A helical minibinder against a thioredoxin-dependent peroxiredoxin

The surface this binder covers runs from the target's hydrophobic N-terminal segment, across a loop presenting a methionine and a phenylalanine, to a threonine and proline flanked by basic side chains. The target is a thioredoxin-dependent peroxiredoxin from Candidatus Marinimicrobia, and the binder has 84 residues in three helices. All structures and effects on binding described here are computed, not measured.

Target sequence: MISLTALFGGETLQVGDKAPDFNLMGDDSVNHQLTDYRGKIVVVYFYPKDDTPGCTKEACAFRDQYSEFEKLGVPVLGISYDGRDSHIAFKKKYDLPFTLLTDADKSVSAAYGVQGMFSASRETFIVGKDGKIVKIYPQVSVSEHAGEILKDLAEMK

Starting binder: DLEERAADRLMEIAERSVERFGLDPDWEELLRLYEEELRELRELAVEVYKRKHPDVDEEEIRRAVYEEMIRGLREYVEDAREAQ

Folding the sequences together gives this model.
Amino acid sequence: MISLTALFGGETLQVGDKAPDFNLMGDDSVNHQLTDYRGKIVVVYFYPKDDTPGCTKEACAFRDQYSEFEKLGVPVLGISYDGRDSHIAFKKKYDLPFTLLTDADKSVSAAYGVQGMFSASRETFIVGKDGKIVKIYPQVSVSEHAGEILKDLAEMK
Amino acid sequence: DLEERAADRLMEIAERSVERFGLDPDWEELLRLYEEELRELRELAVEVYKRKHPDVDEEEIRRAVYEEMIRGLREYVEDAREAQ
């Protein structure tokens, strides 16, 4: 059997690696580059598809705790294969306060090792102020994830 | 675009499977019911990935596509169960 890594060419990232750069269109019609966030800790989370039960639960959990991310000065970026119109609809339907980015050619998902044939895997990367990965969540509980991240961020002084 | 169509079709099958079978399906019965649609989807996705990976044997692509389709269906159902 051929592996997804052999098929897609992605890498396995580790804490301490430089997070792969990106320049992706946001739901706000602005391109967002990872390098725009130097000086801030950034939550970069990948999810399979807008407006599906798990992805909705995860996004709503981030929404419900978003004031805590704002207090820490930590932006949250959600990345999927979905287009901008889908992201706009998803954001409006569930009143999501954070930016959703479109990985149309899937190259960013490949660089983060989360590319799948039909969707990106549900994984989260915390990128430190210098652009290096400080935490990876390869397995996510959709209801508890935002709270888990906030606990971990509090410990990262 | 063929890749977007394939992904949309898999999601549609997954949504209908939850409507029909709930969140704890008999997987053999589910796969049997949707066998023809899954076969059609497999051919669509094989076409996409064959073009992207011309050096990879087609039978390996066909197997990988099928395994990814099944994993996607199972993950959708599992995610929906967790979202309850």

At the start, binder Ala7, Leu10, Ala45, Glu68 and Met69 gather around target Phe118, while binder Tyr49, Val65 and Glu68 meet target Met117. Each step edits the best design so far, the incumbent.

The first step is Tyr49→Phe/Glu67→Arg. Tyr49, in helix 2, lies against target Phe8 and Met117 and hydrogen-bonds to the Met117 backbone; Glu67, in helix 3, touches target Met1. The pair is predicted to impair binding greatly. Phe49 keeps the packing but cannot make the hydrogen bond, Arg67 finds no stable partner, and binder His53 loses its bond to the backbone of target Leu7. The missing hydroxyl is a plausible cause, though this step cannot separate the edits.

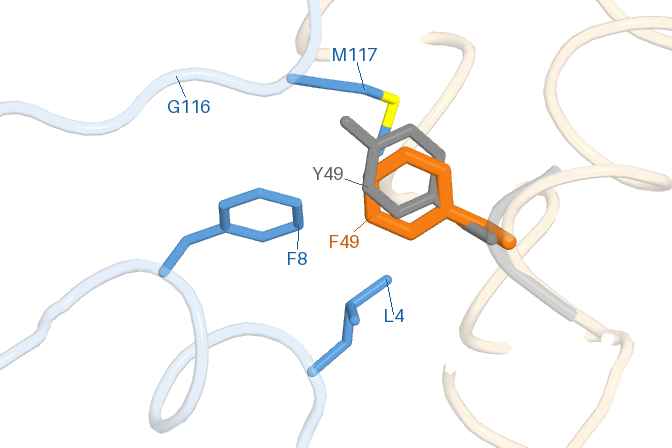
Tyr49→Phe near target Phe8 and Met117, with the old side chain gray, the new one orange and target residues blue. These views use one predicted model apiece and draw its polar contacts as dashes; the discussion ignores those that don't recur across predictions.

Next comes Val65→Trp/Asp79→Arg, both in helix 3. Val65 rests on target Met117, and Asp79 forms a salt bridge with target Arg122. The result is a large predicted loss. The binder cannot be placed reliably, so there are no new contacts to read. Crowding by tryptophan and repulsion between the arginines are both possible.

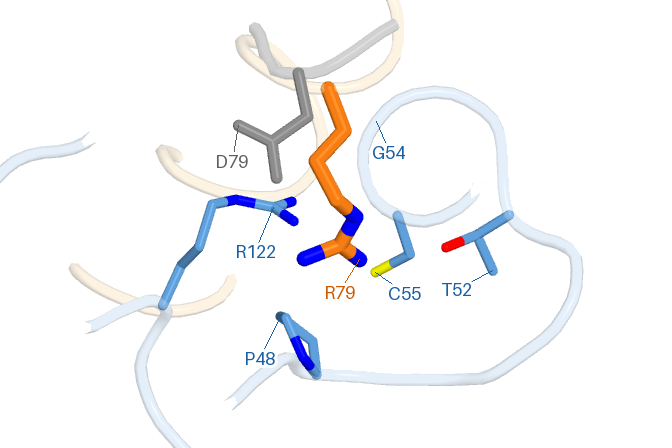
Asp79→Arg with target Thr52, Gly54 and Arg122.

Glu68→Ile/Ala83→Leu also alters helix 3, where Glu68 contacts target Leu4, Met117 and Phe118, and Ala83 contacts target Pro53 and Lys57. The calculation strongly disfavors it. Both replacements keep those partners, but binder Asp79 trades its salt bridge for contact with target Pro53 and Gly54. The branched side chains may seat the helix differently.

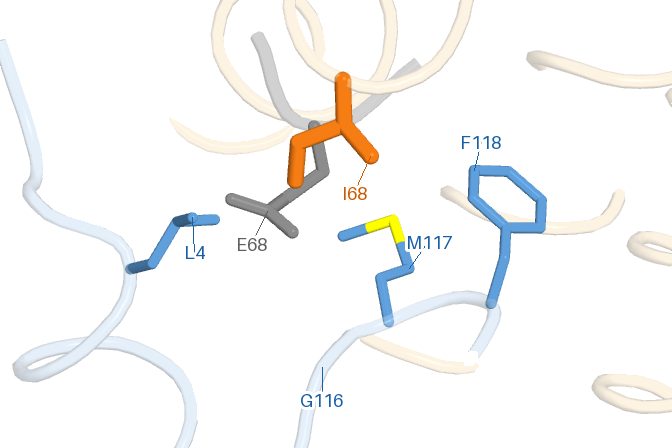
Glu68→Ile with target Leu4, Met117 and Phe118.

In Glu36→Lys/Ala64→Arg, the helix 2 glutamate has no lasting contact with the target, and the helix 3 alanine just grazes target Ile2 and Met117. This design is predicted to bind more weakly. Arg64 only brushes target Leu4, Leu7 and Met117, and binder Glu67 leaves target Met1. A charge may be poorly suited to that greasy patch, although Lys36 could also contribute.

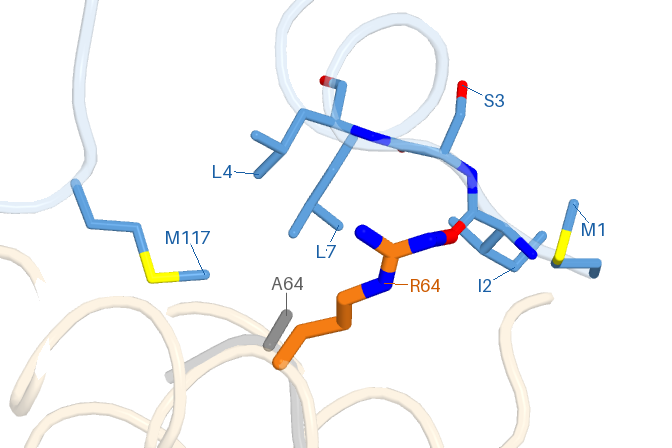
Ala64→Arg with target Ile2, Leu4, Leu7 and Met117.

Arg63→Trp/Tyr76→Leu changes two helix 3 residues: Arg63 lightly touches target Met1, and Tyr76 covers target Thr52 and Pro53. It is computed to be highly unfavorable. Trp63 settles on Met1, but Leu76 makes no consistent contact, binder Ala80 comes off Pro53, and binder Tyr49 loses its hydrogen bond. Leucine probably lacks the reach and flat face of the ring it replaces.

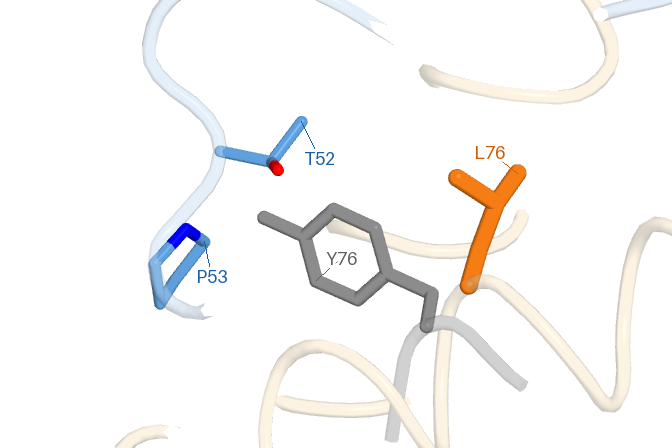
Tyr76→Leu with target Thr52 and Pro53.

Glu67→Arg/Glu75→Gln follows, again in helix 3. Glu67 lies against target Met1, while Glu75 has no regular partner on the target. The pair is predicted to improve binding and becomes the incumbent. Arg67 keeps the Met1 contact and adds a hydrogen bond to the backbone of target Ile2; Gln75 stays unengaged. Arginine can donate to a backbone carbonyl as glutamate cannot, which may explain the gain, though reduced negative charge could also matter. Since Arg67 was present in the first step too, suspicion there now falls more heavily on Phe49.

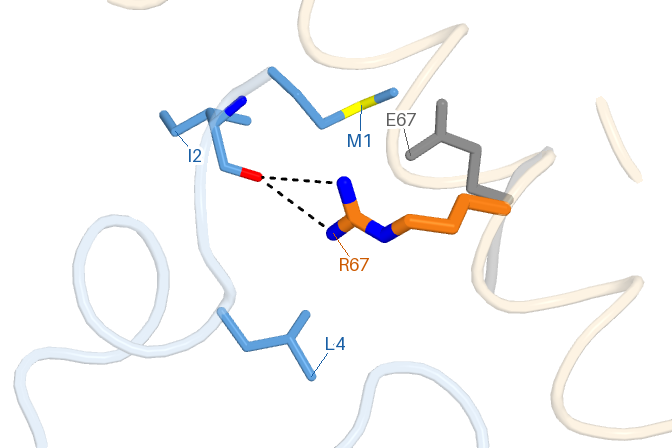
Glu67→Arg with target Met1, Ile2 and Leu4.

On this background, Ala64→Tyr enlarges the residue that skims target Ile2 and Met117. The design is predicted to bind much more weakly. Tyr64 reaches target Leu4, Phe8 and Met117, but binder His53 loses its backbone bond and binder Arg67 leaves target Met1. As arginine also featured in a predicted loss here, the site may have little room for a large side chain.

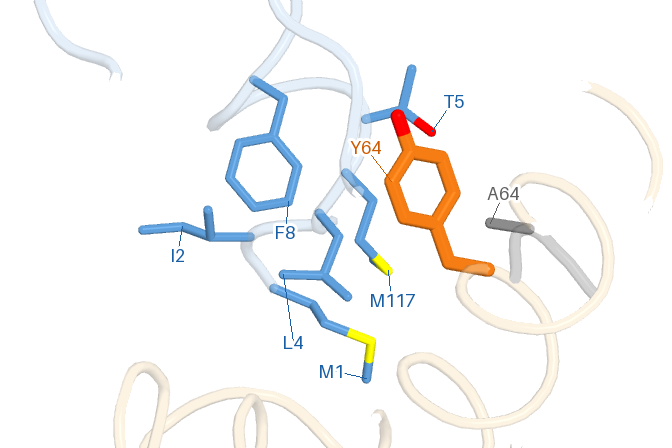
Ala64→Tyr with target Leu4, Phe8 and Met117.

Tyr49→Ile/His53→Ile replaces the tyrosine bonded to the backbone of target Met117 and the loop histidine that touches and bonds to target Leu7. The predicted loss is large. Between them the isoleucines contact target Ile2, Leu4, Leu7, Phe8 and Met117, yet neither side chain can hydrogen-bond, and binder Arg67 loses both its contacts. Hydrophobic coverage apparently does not substitute for these directional bonds.

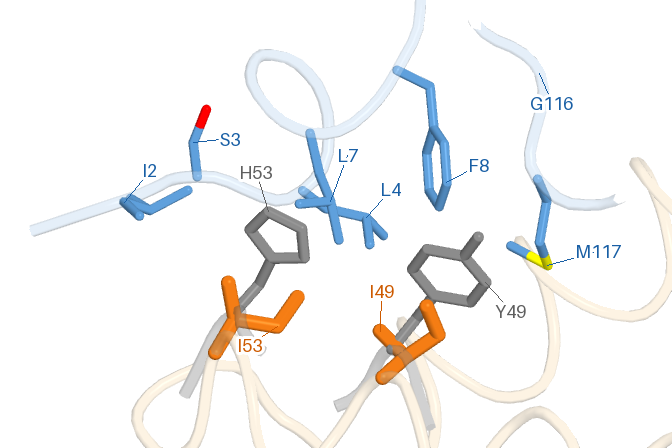
Tyr49→Ile/His53→Ile with target Ile2, Leu4, Leu7, Phe8 and Met117.

Asp8→His/Met11→Lys moves to helix 1, where Asp8 forms a salt bridge with target Lys49 and Met11 lies across target Lys49 and Thr52. It is computed to be unfavorable. His8 holds no contact, Lys11 keeps the methionine's neighbors, and the binder shifts, breaking the bonds made by its Tyr49 and His53. Removing an acid and adding a base beside a target lysine probably spoils the local charge balance.

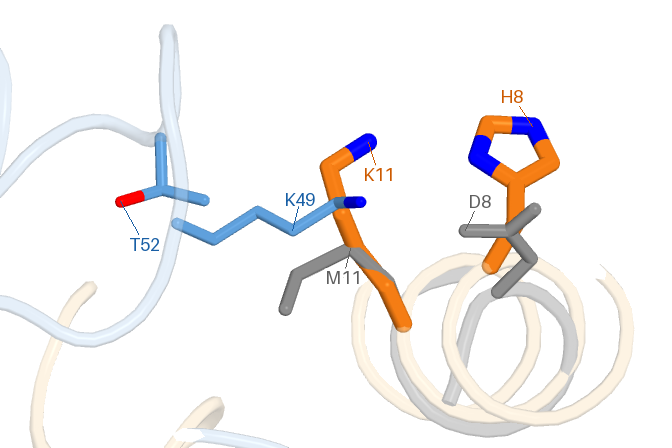
Asp8→His/Met11→Lys with target Lys49 and Thr52.

Glu60→Phe edits a helix 3 residue that, in the incumbent, hydrogen-bonds to the backbone of target Ile2. It is predicted to impair binding severely. The ring only grazes target Ser3 and Leu4, binder Val56 parts from Ile2, and binder His53 loses its bond. The glutamate seems to help position the target's N-terminal segment.

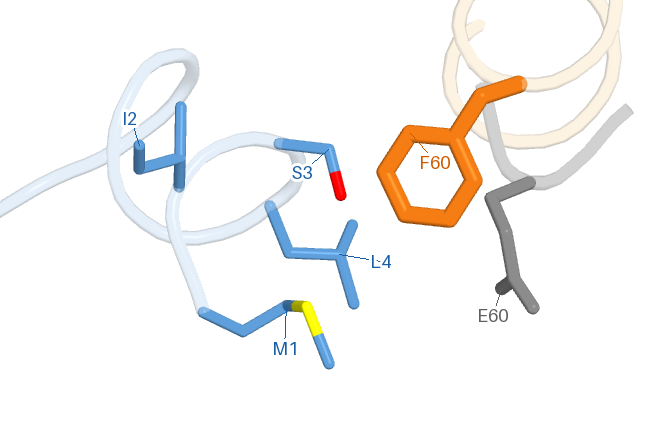
Glu60→Phe with target Ile2, Ser3 and Leu4.

Ala7→Thr/Glu60→Arg changes that same glutamate along with the helix 1 alanine that sits against target Phe118. The calculation heavily disfavors the pair. Thr7 adds contact with target Lys49 and a bond to the Phe118 backbone, but Arg60 gives up Ile2 and scarcely reaches target Ala6. Both replacements of Glu60 lose the same bond, suggesting a shared cause; threonine's own effect is unresolved.

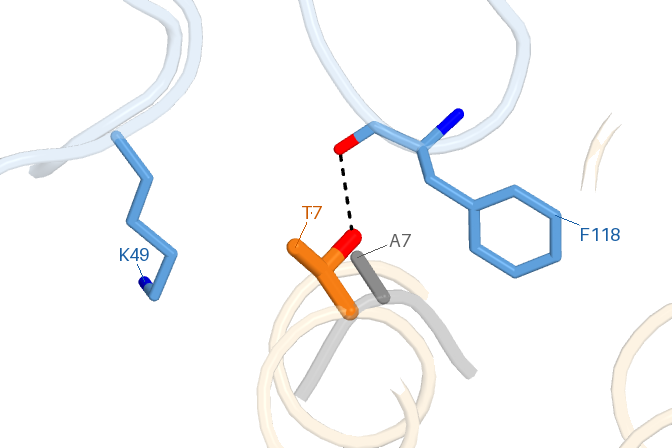
Ala7→Thr with target Lys49 and Phe118.

The next step is Tyr49→Gln/Glu68→Asn. Both original residues touch target Met117, with Tyr49 also on target Phe8 and Glu68 on target Leu4 and Phe118. Weaker binding is predicted. Gln49 retains only packing against Met117, and Asn68 no longer reaches Leu4. These shorter polar side chains probably cannot span the patch.

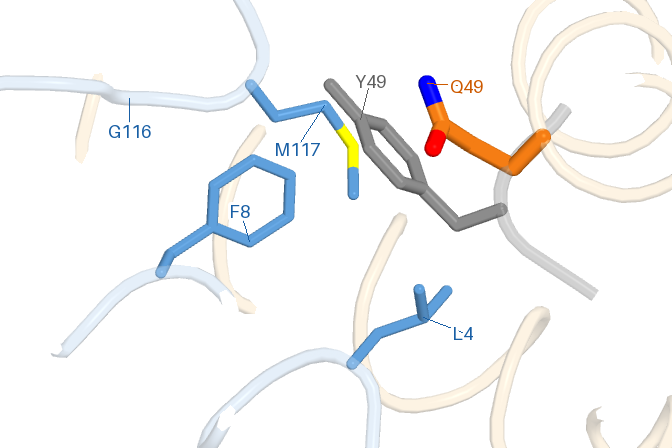
Tyr49→Gln with target Leu4, Phe8 and Met117.

Ile61→Val trims one carbon from a helix 3 residue in marginal contact with target Leu7. It gives a large predicted loss. Val61 has no persistent target contact, binder His53 loses its bond to Leu7, and binder Arg67 comes off target Met1. The isoleucine's slight contact does not explain so large an effect; it may support the neighboring binder loop.

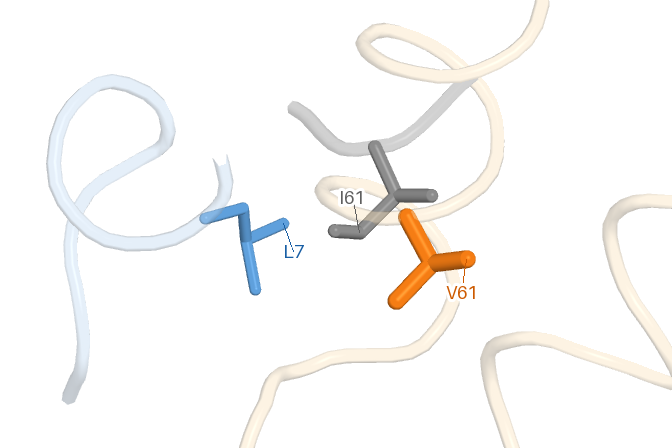
Ile61→Val with target Leu7.

Met11→Phe returns to the helix 1 methionine lying on target Lys49 and Thr52. The design is predicted to bind more tightly, and the edit is carried forward. Phe11 keeps Lys49 and exchanges Thr52 for target Ser119, while binder Asp8 retains its salt bridge. A rigid, uncharged ring plausibly offers the lysine's aliphatic stem a better surface than either methionine or another lysine.

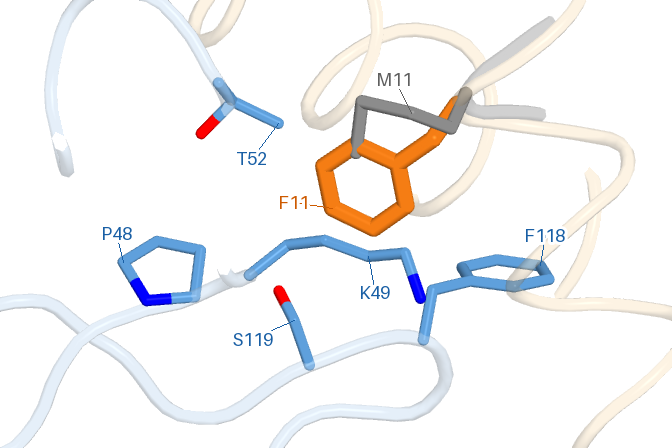
Met11→Phe with target Lys49, Thr52 and Ser119.

Ile61→Thr puts a small polar residue in place of the isoleucine at the edge of target Leu7. It is disfavored by the calculation. Thr61 does not hold on to the target, and binder His53 and Glu60 lose their backbone bonds. As with valine, the result suggests that isoleucine's bulk helps organize this corner indirectly.

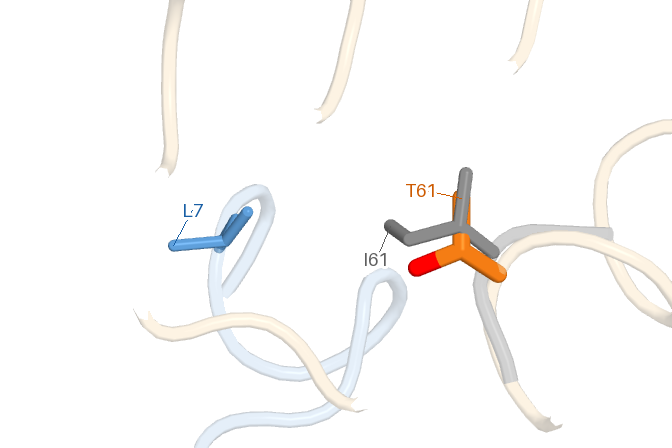
Ile61→Thr with target Leu7.

The best design overall carries Met11→Phe/Glu67→Arg/Glu75→Gln. It is predicted to bind much more tightly than the starting binder, and its interface is modelled with confidence.

Final binder: DLEERAADRLFEIAERSVERFGLDPDWEELLRLYEEELRELRELAVEVYKRKHPDVDEEEIRRAVYREMIRGLRQYVEDAREAQ

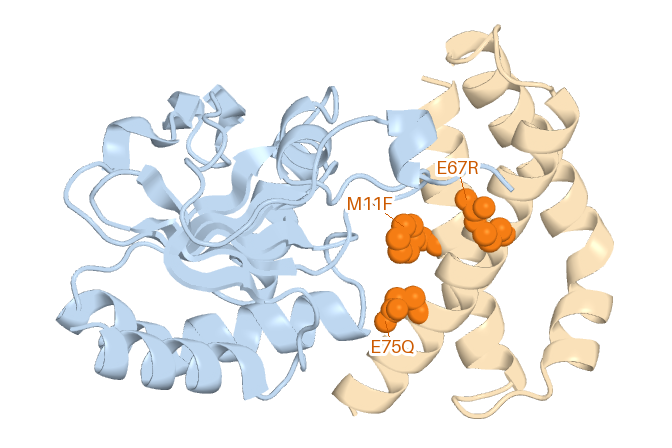
The whole final complex, with the target pale blue, the binder pale orange and the side chains that differ from the start as orange spheres.

Against this target, the predictions favor a close-fitting hydrophobic center held in register by polar contacts. Binder Ala7, Leu10, Ala45, Val65, Met69 and the long side chain of Glu68 enclose target Met117 and Phe118. Beside them, the favored residues bond to the target's backbone: binder Tyr49 to Met117, His53 to Leu7, and Glu60 and Arg67 to Ile2. Aromatic rings suit binder position 11, against target Lys49, and position 76, over target Thr52 and Pro53. Acids at binder positions 3, 8 and 79 pair with target Lys106, Lys49 and Arg122, and binder Glu82 bonds to target Ser141 and Val142.

The firmest preferences, coming from single edits, are for phenylalanine at binder position 11, glutamate at 60, isoleucine at 61 and alanine over tyrosine at 64; the rest depend on paired edits or modelled contacts alone. The predictions argue against adding bulk at 64 or 65, shrinking 61 or 76, placing positive charge beside target Lys49 or Arg122, and giving up a hydrogen bond to the target's backbone for extra hydrophobic contact.